User: What surface does this minibinder cover on its target, a HEPN domain-containing protein from the TACK group?

Target: MIVMAEKEDPVKLHKNGNTLYELGRYEEAKENFLQASELYQKANNFFDAAYALFKAGECEFMLKNYEKAVEYFLKSADLSFKKGFDRFGVSALEYARDCYKALAQNEKVEELEKKIKEIKTKLEELF

Starting binder: RNPPFRFEDMGKYEPEMRKALLAAGFTEEQVDELLDPDTLQEFFRGLSVEQPNAVIAAYERVVQ

This is the structural model for those sequences.
């Protein structure tokens, strides 16, 4: 039976998703990550929301559902850029690009590589 | 070719990752939280946008 009213803790959902992911139960993991992302967004925890969307994309990637994985990676990137998490947004685009490579969609790969390069040029690193 | 950033991969680069995070200005307690899977998800709750960018920048320095 279920302890229901207090199960809306996005951190617990996120951690359960990670456990399911490590067990190879990717569809179940994905559902936990998506629920966590929704709750994170309601709580204004936007970086965690973007990261949970990225994890959902990884689940689809492991299931070889590359078109769906791209959808989640691009949603993660979009949220990241909107909220100023530019470095993670770039990482999410790189995962999306790798999905397009697996799909042999070379035009999309080239489009993303150009976008990634433009953004990286704007992200200056003082060294 | 360096892999794109993932928080779960940072532990693979210890002790260099810990040093890079400390050099980026994180406290030892914050670094412990960042490198522990059990506490990582709570670290960014309600924090400034600068902290995730700083973590990823430190990662990029380590893997390059």
């Amino acid at each position: 039976m279920i302890v229901m009213a207090e199960k809306e803790d996005p951190v617990k959902l996120h951690k359960n998703g990670n456990t399911l992911y490590e067990l190879g139960r990717y569809e179940e993991a994905k559902e936990n990550f998506l629920q966590a992302s929704e709750l994170y967004q309601k709580a204004n925890n936007f970086f965690d929301a973007a990261y949970a969307l990225f994890k959902a994309g990884e689940c689809e990637f492991m299931l070889k559902n590359y078109e769906k994985a791209v959808e989640y990676f691009l949603k993660s990137a979009d949220l990241s850029f909107k909220k100023g998490f530019d470095r993670f947004g770039v990482s999410a685009l790189e995962y999306a690009r790798d999905c397009y490579k697996a799909l042999a969609q070379n035009e999309k790969v080239e489009e993303l590589e150009k976008k990634i390069k433009e953004i990286k040029t704007k992200l200056e690193e003082l060294f | 070719r360096n892999p794109p950033f993932r928080f779960e991969d940072m532990g693979k680069y210890e002790p260099e990752m810990r040093k890079a995070l400390l050099a980026a200005g994180f406290t030892e307690e914050q670094v412990d939280e960042l490198l522990d899977p059990d506490t990582l998800q709570e670290f960014f709750r309600g924090l400034s946008v600068e902290q995730p960018n700083a973590v990823i920048a430190a990662y990029e320095r380590v893997v390059q």

Advisor: The 64-residue binder covers a mostly helical surface, where the target's aromatic Phe47, Tyr51, Phe85 and Phe88 lie alongside charged Asp48, Lys55, Glu58 and Arg87. Every structure and binding effect here is computed, and none is measured.

User: What comes of tyrosine in place of both Gln41 and Arg45, with glutamate in place of Arg61?

Advisor: A large predicted loss. In binder helix 4, Gln41 originally rests against target His14, and Arg45 grazes target Asp48; Arg61 in helix 5 has no steady contact. The variant has no reliable pose, so the cause is unclear.

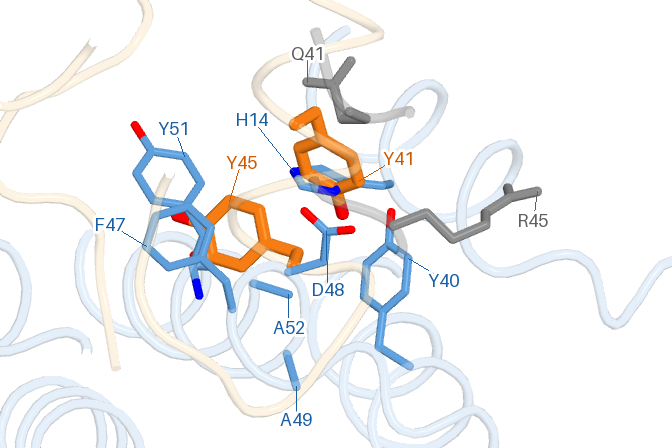
Tyrosine in place of Gln41 and Arg45, overlaid on the earlier pose near target His14 and Asp48, with old side chains gray, new ones orange and target residues blue. Here and below, any dashes link polar atoms that lie close in one sampled model; the text follows the consensus of the predictions, so the two can differ.

User: And tryptophan in place of Phe7, with methionine in place of Glu60?

Advisor: The modelled interaction gets much weaker, with no dependable pose. Methionine cannot keep Glu60's salt bridge from helix 5 to target Arg87, and tryptophan may crowd target Phe47 and Tyr51, which Phe7 touches from helix 1.

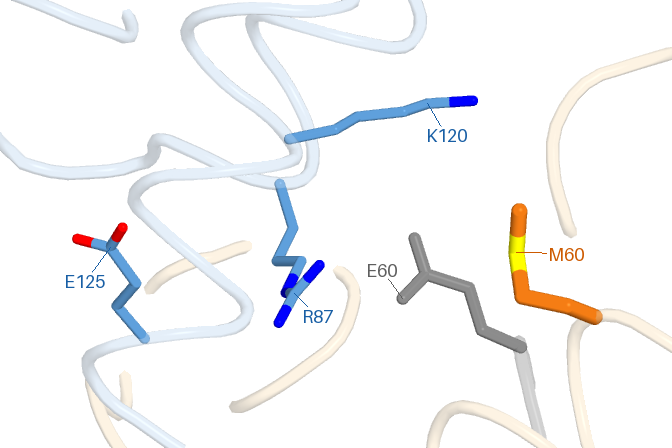
Methionine in place of Glu60, near target Arg87.

User: Glycine in place of Arg1, tyrosine in place of Phe5 and alanine in place of Phe44?

Advisor: This is predicted to bind far worse and cannot be placed reliably. Removing Arg1 could ease repulsion from target Arg97 and Lys101. However, loop residue Phe5 gains a polar group where it meets target Phe88, and helix 4 loses a ring against target Phe47.

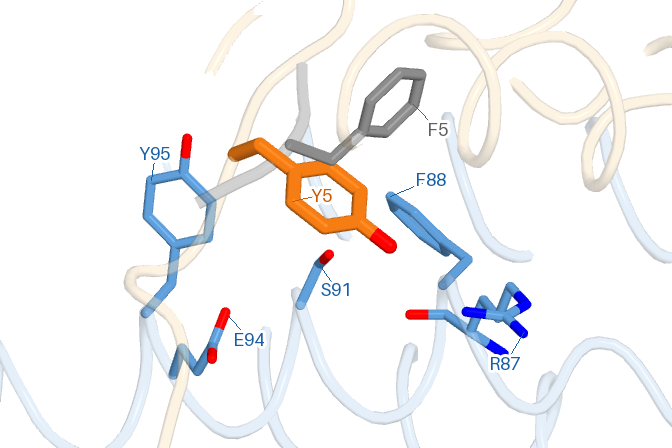
Tyrosine in place of Phe5, overlaid on the earlier pose near target Phe88.

User: What about phenylalanine in place of Pro4 and glutamine in place of Pro52?

Advisor: Predicted binding is about unchanged, so neither is kept. The pose shifts, and binder loop position 4 trades target Glu94 and Tyr95 for Phe54, Phe88 and Ser91. Position 52 in helix 5 keeps target Phe85 but loses Phe47. The exchanges may cancel out.

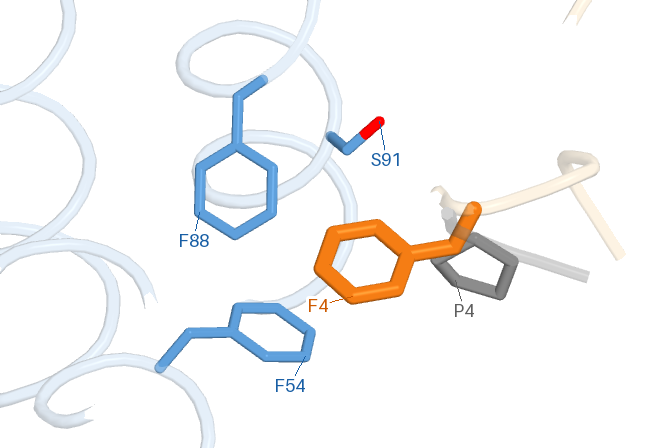
Phenylalanine in place of Pro4, near target Phe54, Phe88 and Ser91, with the old binder overlaid on the new pose.

User: Aspartate in place of Arg6, valine in place of Ile56 and leucine in place of Arg61?

Advisor: The predicted loss is large, leaving no trustworthy pose. Binder loop residue Arg6 pairs with target Glu58, which aspartate would probably repel. Valine also offers less bulk where Ile56 in helix 5 meets target Arg87 and Phe88.

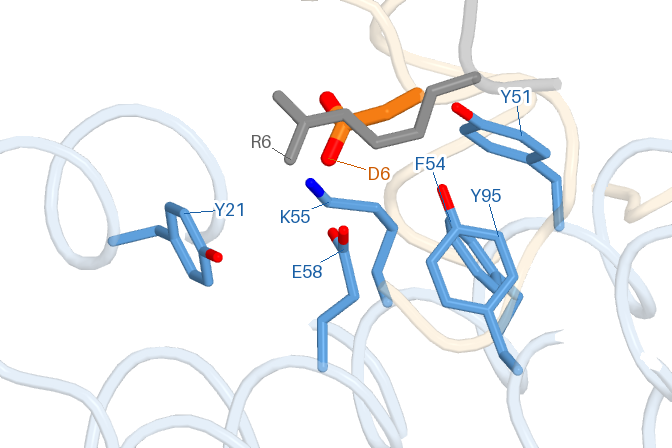
Aspartate in place of Arg6, overlaid on the earlier pose near target Lys55 and Glu58.

User: Tyrosine in place of Phe5, aspartate in place of Phe7 and glycine in place of Glu42?

Advisor: Modelled binding weakens sharply, and the pose is unresolved. Aspartate puts a charge where a ring meets target Phe47 and Tyr51. Binder Glu42 only brushes target Val11, but glycine could loosen helix 4.

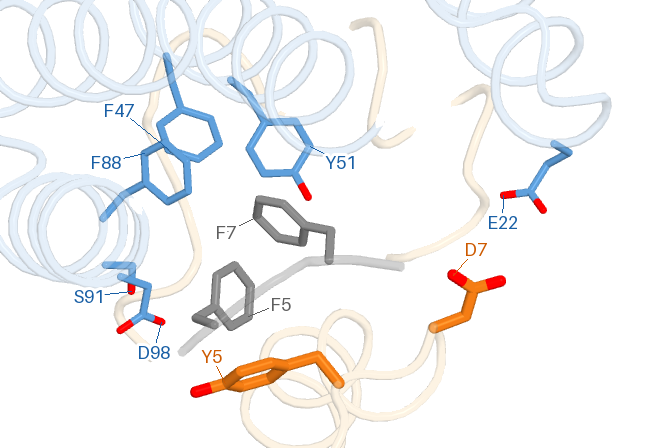
Tyrosine in place of Phe5 and aspartate in place of Phe7, overlaid on the earlier pose near target Phe47, Tyr51 and Phe88.

User: How do arginine in place of Glu8 and glutamate in place of Asn53 fare?

Advisor: The pair is predicted to bind much worse, without a settled pose. Glu8 in helix 1 pairs with target Lys55, so reversing its charge probably hurts. Glutamate also lacks the amide that lets Asn53 in helix 5 donate hydrogen bonds to the target backbone around Gly84.

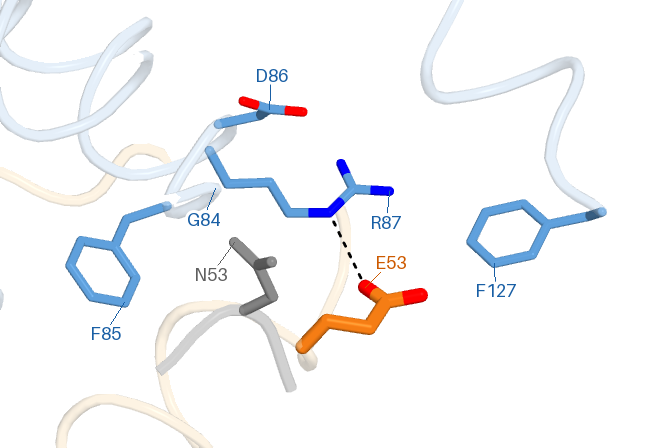
Glutamate in place of Asn53, near target Gly84, Asp86 and Arg87.

User: Phenylalanine in place of Pro4 again, now with aspartate in place of Asn53?

Advisor: A large predicted loss, with no reliable placement. Since the same phenylalanine is tolerated in round four, suspicion falls on aspartate, whose side chain cannot donate those backbone hydrogen bonds. The pairing does not isolate it, though.

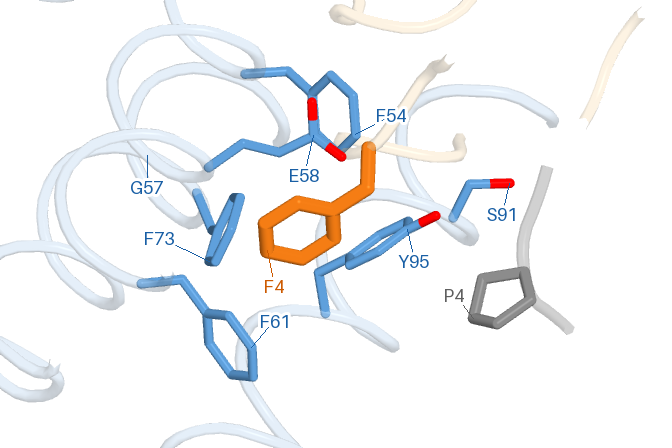
Phenylalanine in place of Pro4, overlaid on the earlier pose near target Phe54 and Tyr95.

User: Serine in place of Arg1, glutamine in place of Phe5 and histidine in place of Arg6?

Advisor: The modelled interaction gets far weaker, and its geometry is uncertain. The binder's opening loop gives up both the ring against target Phe88 and the arginine paired with target Glu58. Either could matter.

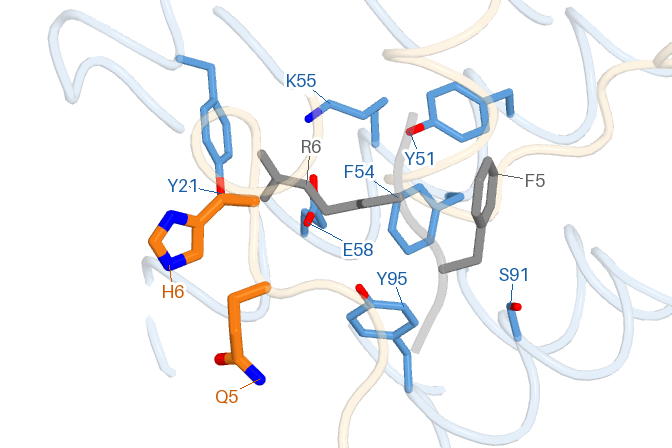
Histidine in place of Arg6 and glutamine in place of Phe5, overlaid on the earlier pose near target Phe54 and Glu58.

User: Tyrosine in place of Phe7, alanine in place of Glu33 and phenylalanine in place of Ile56?

Advisor: This is predicted to bind better, and replaces the start as the best design so far. Binder Tyr7 keeps the old ring's contacts and adds a hydrogen bond to target Asp48. The larger Phe56 reaches target Phe47 and Phe85 as well as Arg87 and Phe88. Both plausibly help, while position 33 in helix 3 makes no steady contact.

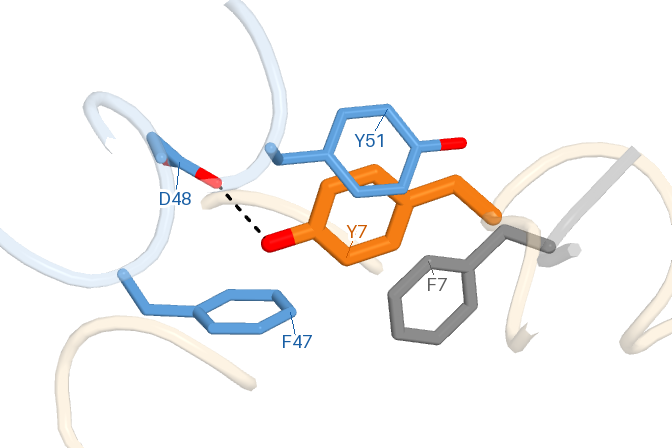
Tyrosine in place of Phe7, near target Phe47, Asp48 and Tyr51.

User: From there, phenylalanine in place of Tyr7, methionine in place of Gln41 and proline in place of Val49?

Advisor: Predicted binding falls steeply, with no credible pose. Binder Tyr7 loses its hydroxyl, and methionine cannot reproduce the hydrogen bonds Gln41 now makes to target His14, Tyr40 and Asp48. Proline might also disturb helix 5.

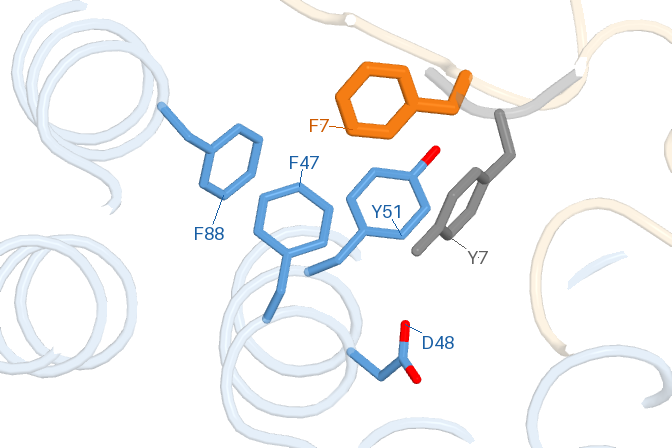
Phenylalanine in place of Tyr7, near target Phe47, Asp48 and Tyr51.

User: Valine in place of Arg1 and serine in place of Arg45?

Advisor: They bring a large predicted loss. In the best design so far, these arginines form salt bridges with target Asp98 and Asp48, respectively. Valine touches only target Glu94, and serine's hydrogen bonds to target Asn45 and Asp48 apparently do not compensate for the lost charge pairs.

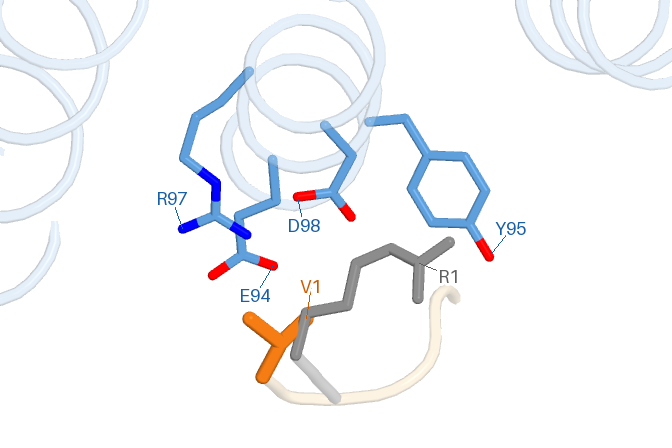
Valine in place of Arg1, near target Glu94 and Asp98.

User: Valine in place of Leu40 and lysine in place of Pro52?

Advisor: The modelled interaction gets much stronger, and both carry forward. Binder Pro52 at this point touches only target Phe85; lysine also reaches target Phe47, probably through its long hydrocarbon stem. Binder position 40 in helix 4 has no steady contact either way, but could contribute indirectly.

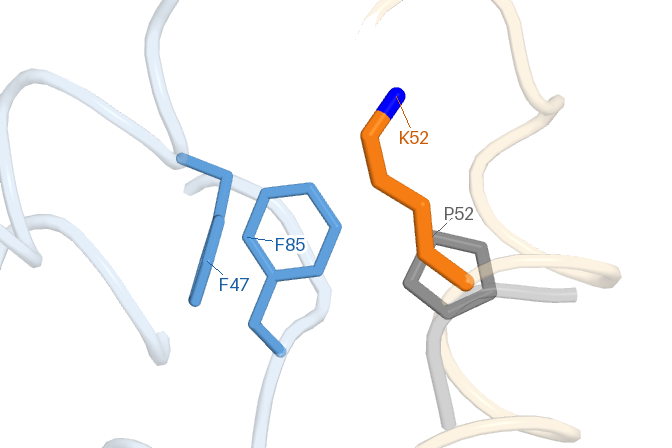
Lysine in place of Pro52, near target Phe47 and Phe85.

User: Tyrosine in place of Gln41 and valine in place of Phe44?

Advisor: This is predicted to bind far worse. The pose shifts, and tyrosine hydrogen-bonds to target Asn18 instead of His14, Tyr40 and Asp48. Valine loses Phe44's contact with target Phe47, perhaps because it is too short.

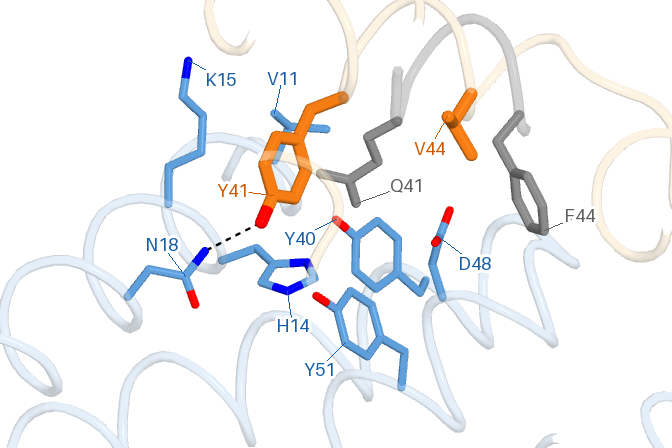
Tyrosine in place of Gln41 and valine in place of Phe44, near target His14, Asn18 and Asp48.

User: Aspartate in place of Phe5, tyrosine in place of Phe44 and isoleucine in place of Val49?

Advisor: A heavy predicted loss, with no clear pose. Binder Phe5 now lies against target Phe47, Tyr51 and Phe88, probably a poor setting for a charge. The other substitutions enlarge side chains touching target Phe47 and Phe85, and may contribute.

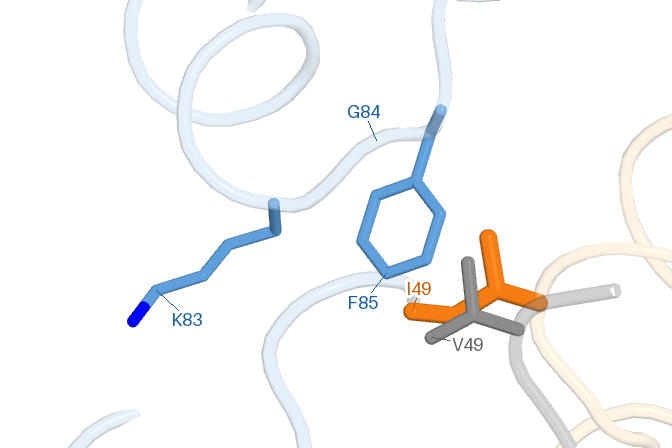
Isoleucine in place of Val49, near target Lys83, Gly84 and Phe85.

User: Glutamine in place of Phe5 and glutamate in place of Lys52?

Advisor: Modelled binding is much weaker, and no dependable pose emerges. Both original side chains lie against target rings, including Phe47, and their replacements offer less nonpolar surface, which may explain it.

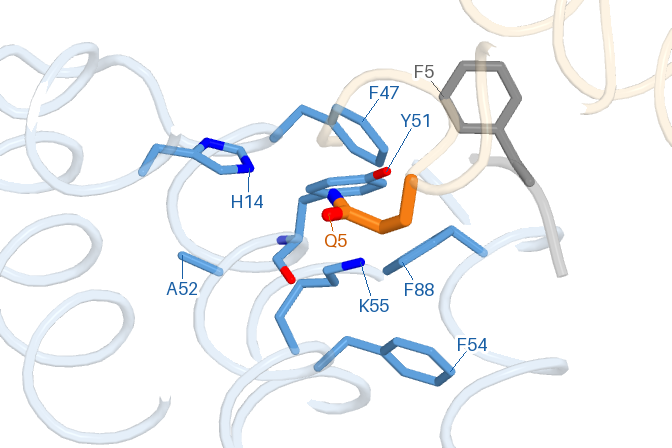
Glutamine in place of Phe5, overlaid on the earlier pose near target Phe47, Tyr51 and Phe88.

User: Methionine in place of Gln41, proline in place of Val49 and glutamine in place of Lys52?

Advisor: The predicted loss is large. Methionine touches target His14 but forfeits Gln41's hydrogen bonds. In helix 5, proline loses Val49's contact with target Phe85, and glutamine merely skims that ring.

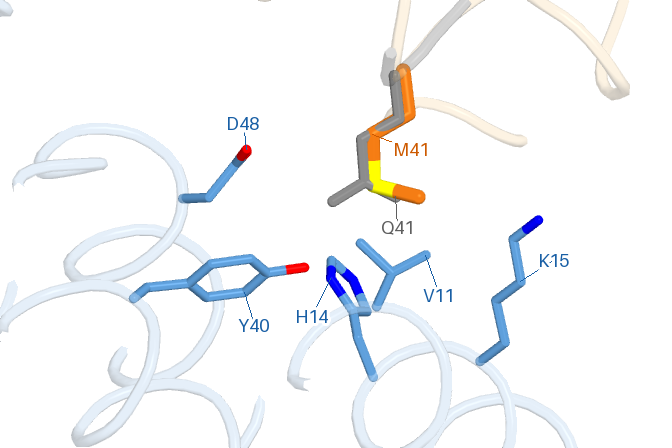
Methionine in place of Gln41, near target His14, Tyr40 and Asp48.

User: Leucine in place of Phe44 and glycine in place of Asn53?

Advisor: That variant is predicted to bind much worse. Leucine still touches target Phe47, though binder Phe56 no longer does. Glycine loses the hydrogen bond to target Gly84's backbone and may destabilize helix 5.

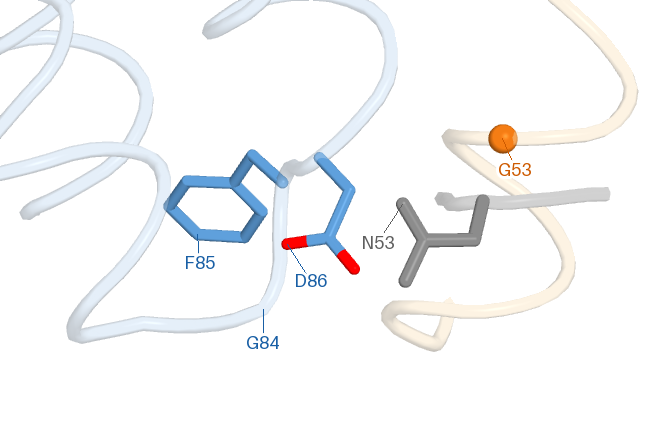
Glycine in place of Asn53, near target Gly84, Phe85 and Asp86.

User: Threonine in place of Asn2 and histidine in place of Tyr59?

Advisor: A predicted gain, so both are kept. Neither original residue has a steady contact. Threonine in the opening loop just brushes target Glu94, and histidine in helix 5 finds no steady partner. Binder Arg6 gains a hydrogen bond to target Tyr95, but the contacts do not clearly explain the gain.

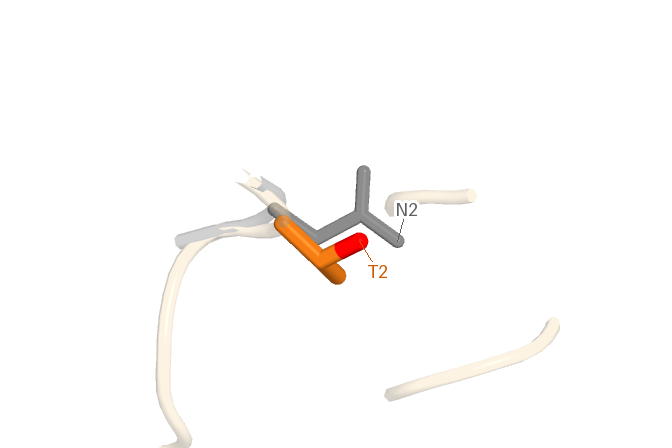
Threonine in place of Asn2, with no target residue close enough to draw.

User: Which design is best overall?

Advisor: The one from that round, which is predicted to bind far better than the start. It carries Thr2, Tyr7, Ala33, Val40, Lys52, Phe56 and His59.

Final binder: RTPPFRYEDMGKYEPEMRKALLAAGFTEEQVDALLDPDTVQEFFRGLSVEQKNAVFAAHERVVQ

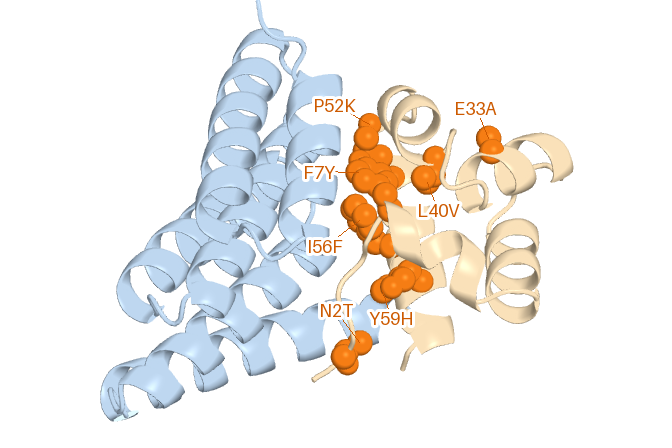
The final complex, with the target pale blue, the binder pale orange and side chains that differ from the start as orange spheres.

User: What does this target want from a binder?

Advisor: The predictions favor broad cover of the target's Phe47, Tyr51, Phe85 and Phe88. That comes from binder rings at 5, 7, 44 and 56, valine at 49 and a long side chain such as lysine at 52.

They also favor matched polar partners. Binder Tyr7 and Arg45 engage target Asp48, while binder Arg6, Glu8 and Glu60 pair with target Glu58, Lys55 and Arg87, respectively. The binder's amides suit specific sites: Gln41 at target His14 and Tyr40, and Asn53 at target Gly84's backbone.

Because the substitutions come in groups, each position's role is an inference. Still, the predictions argue against reversing paired charges, replacing those amides, or trading the interface rings for small or charged side chains.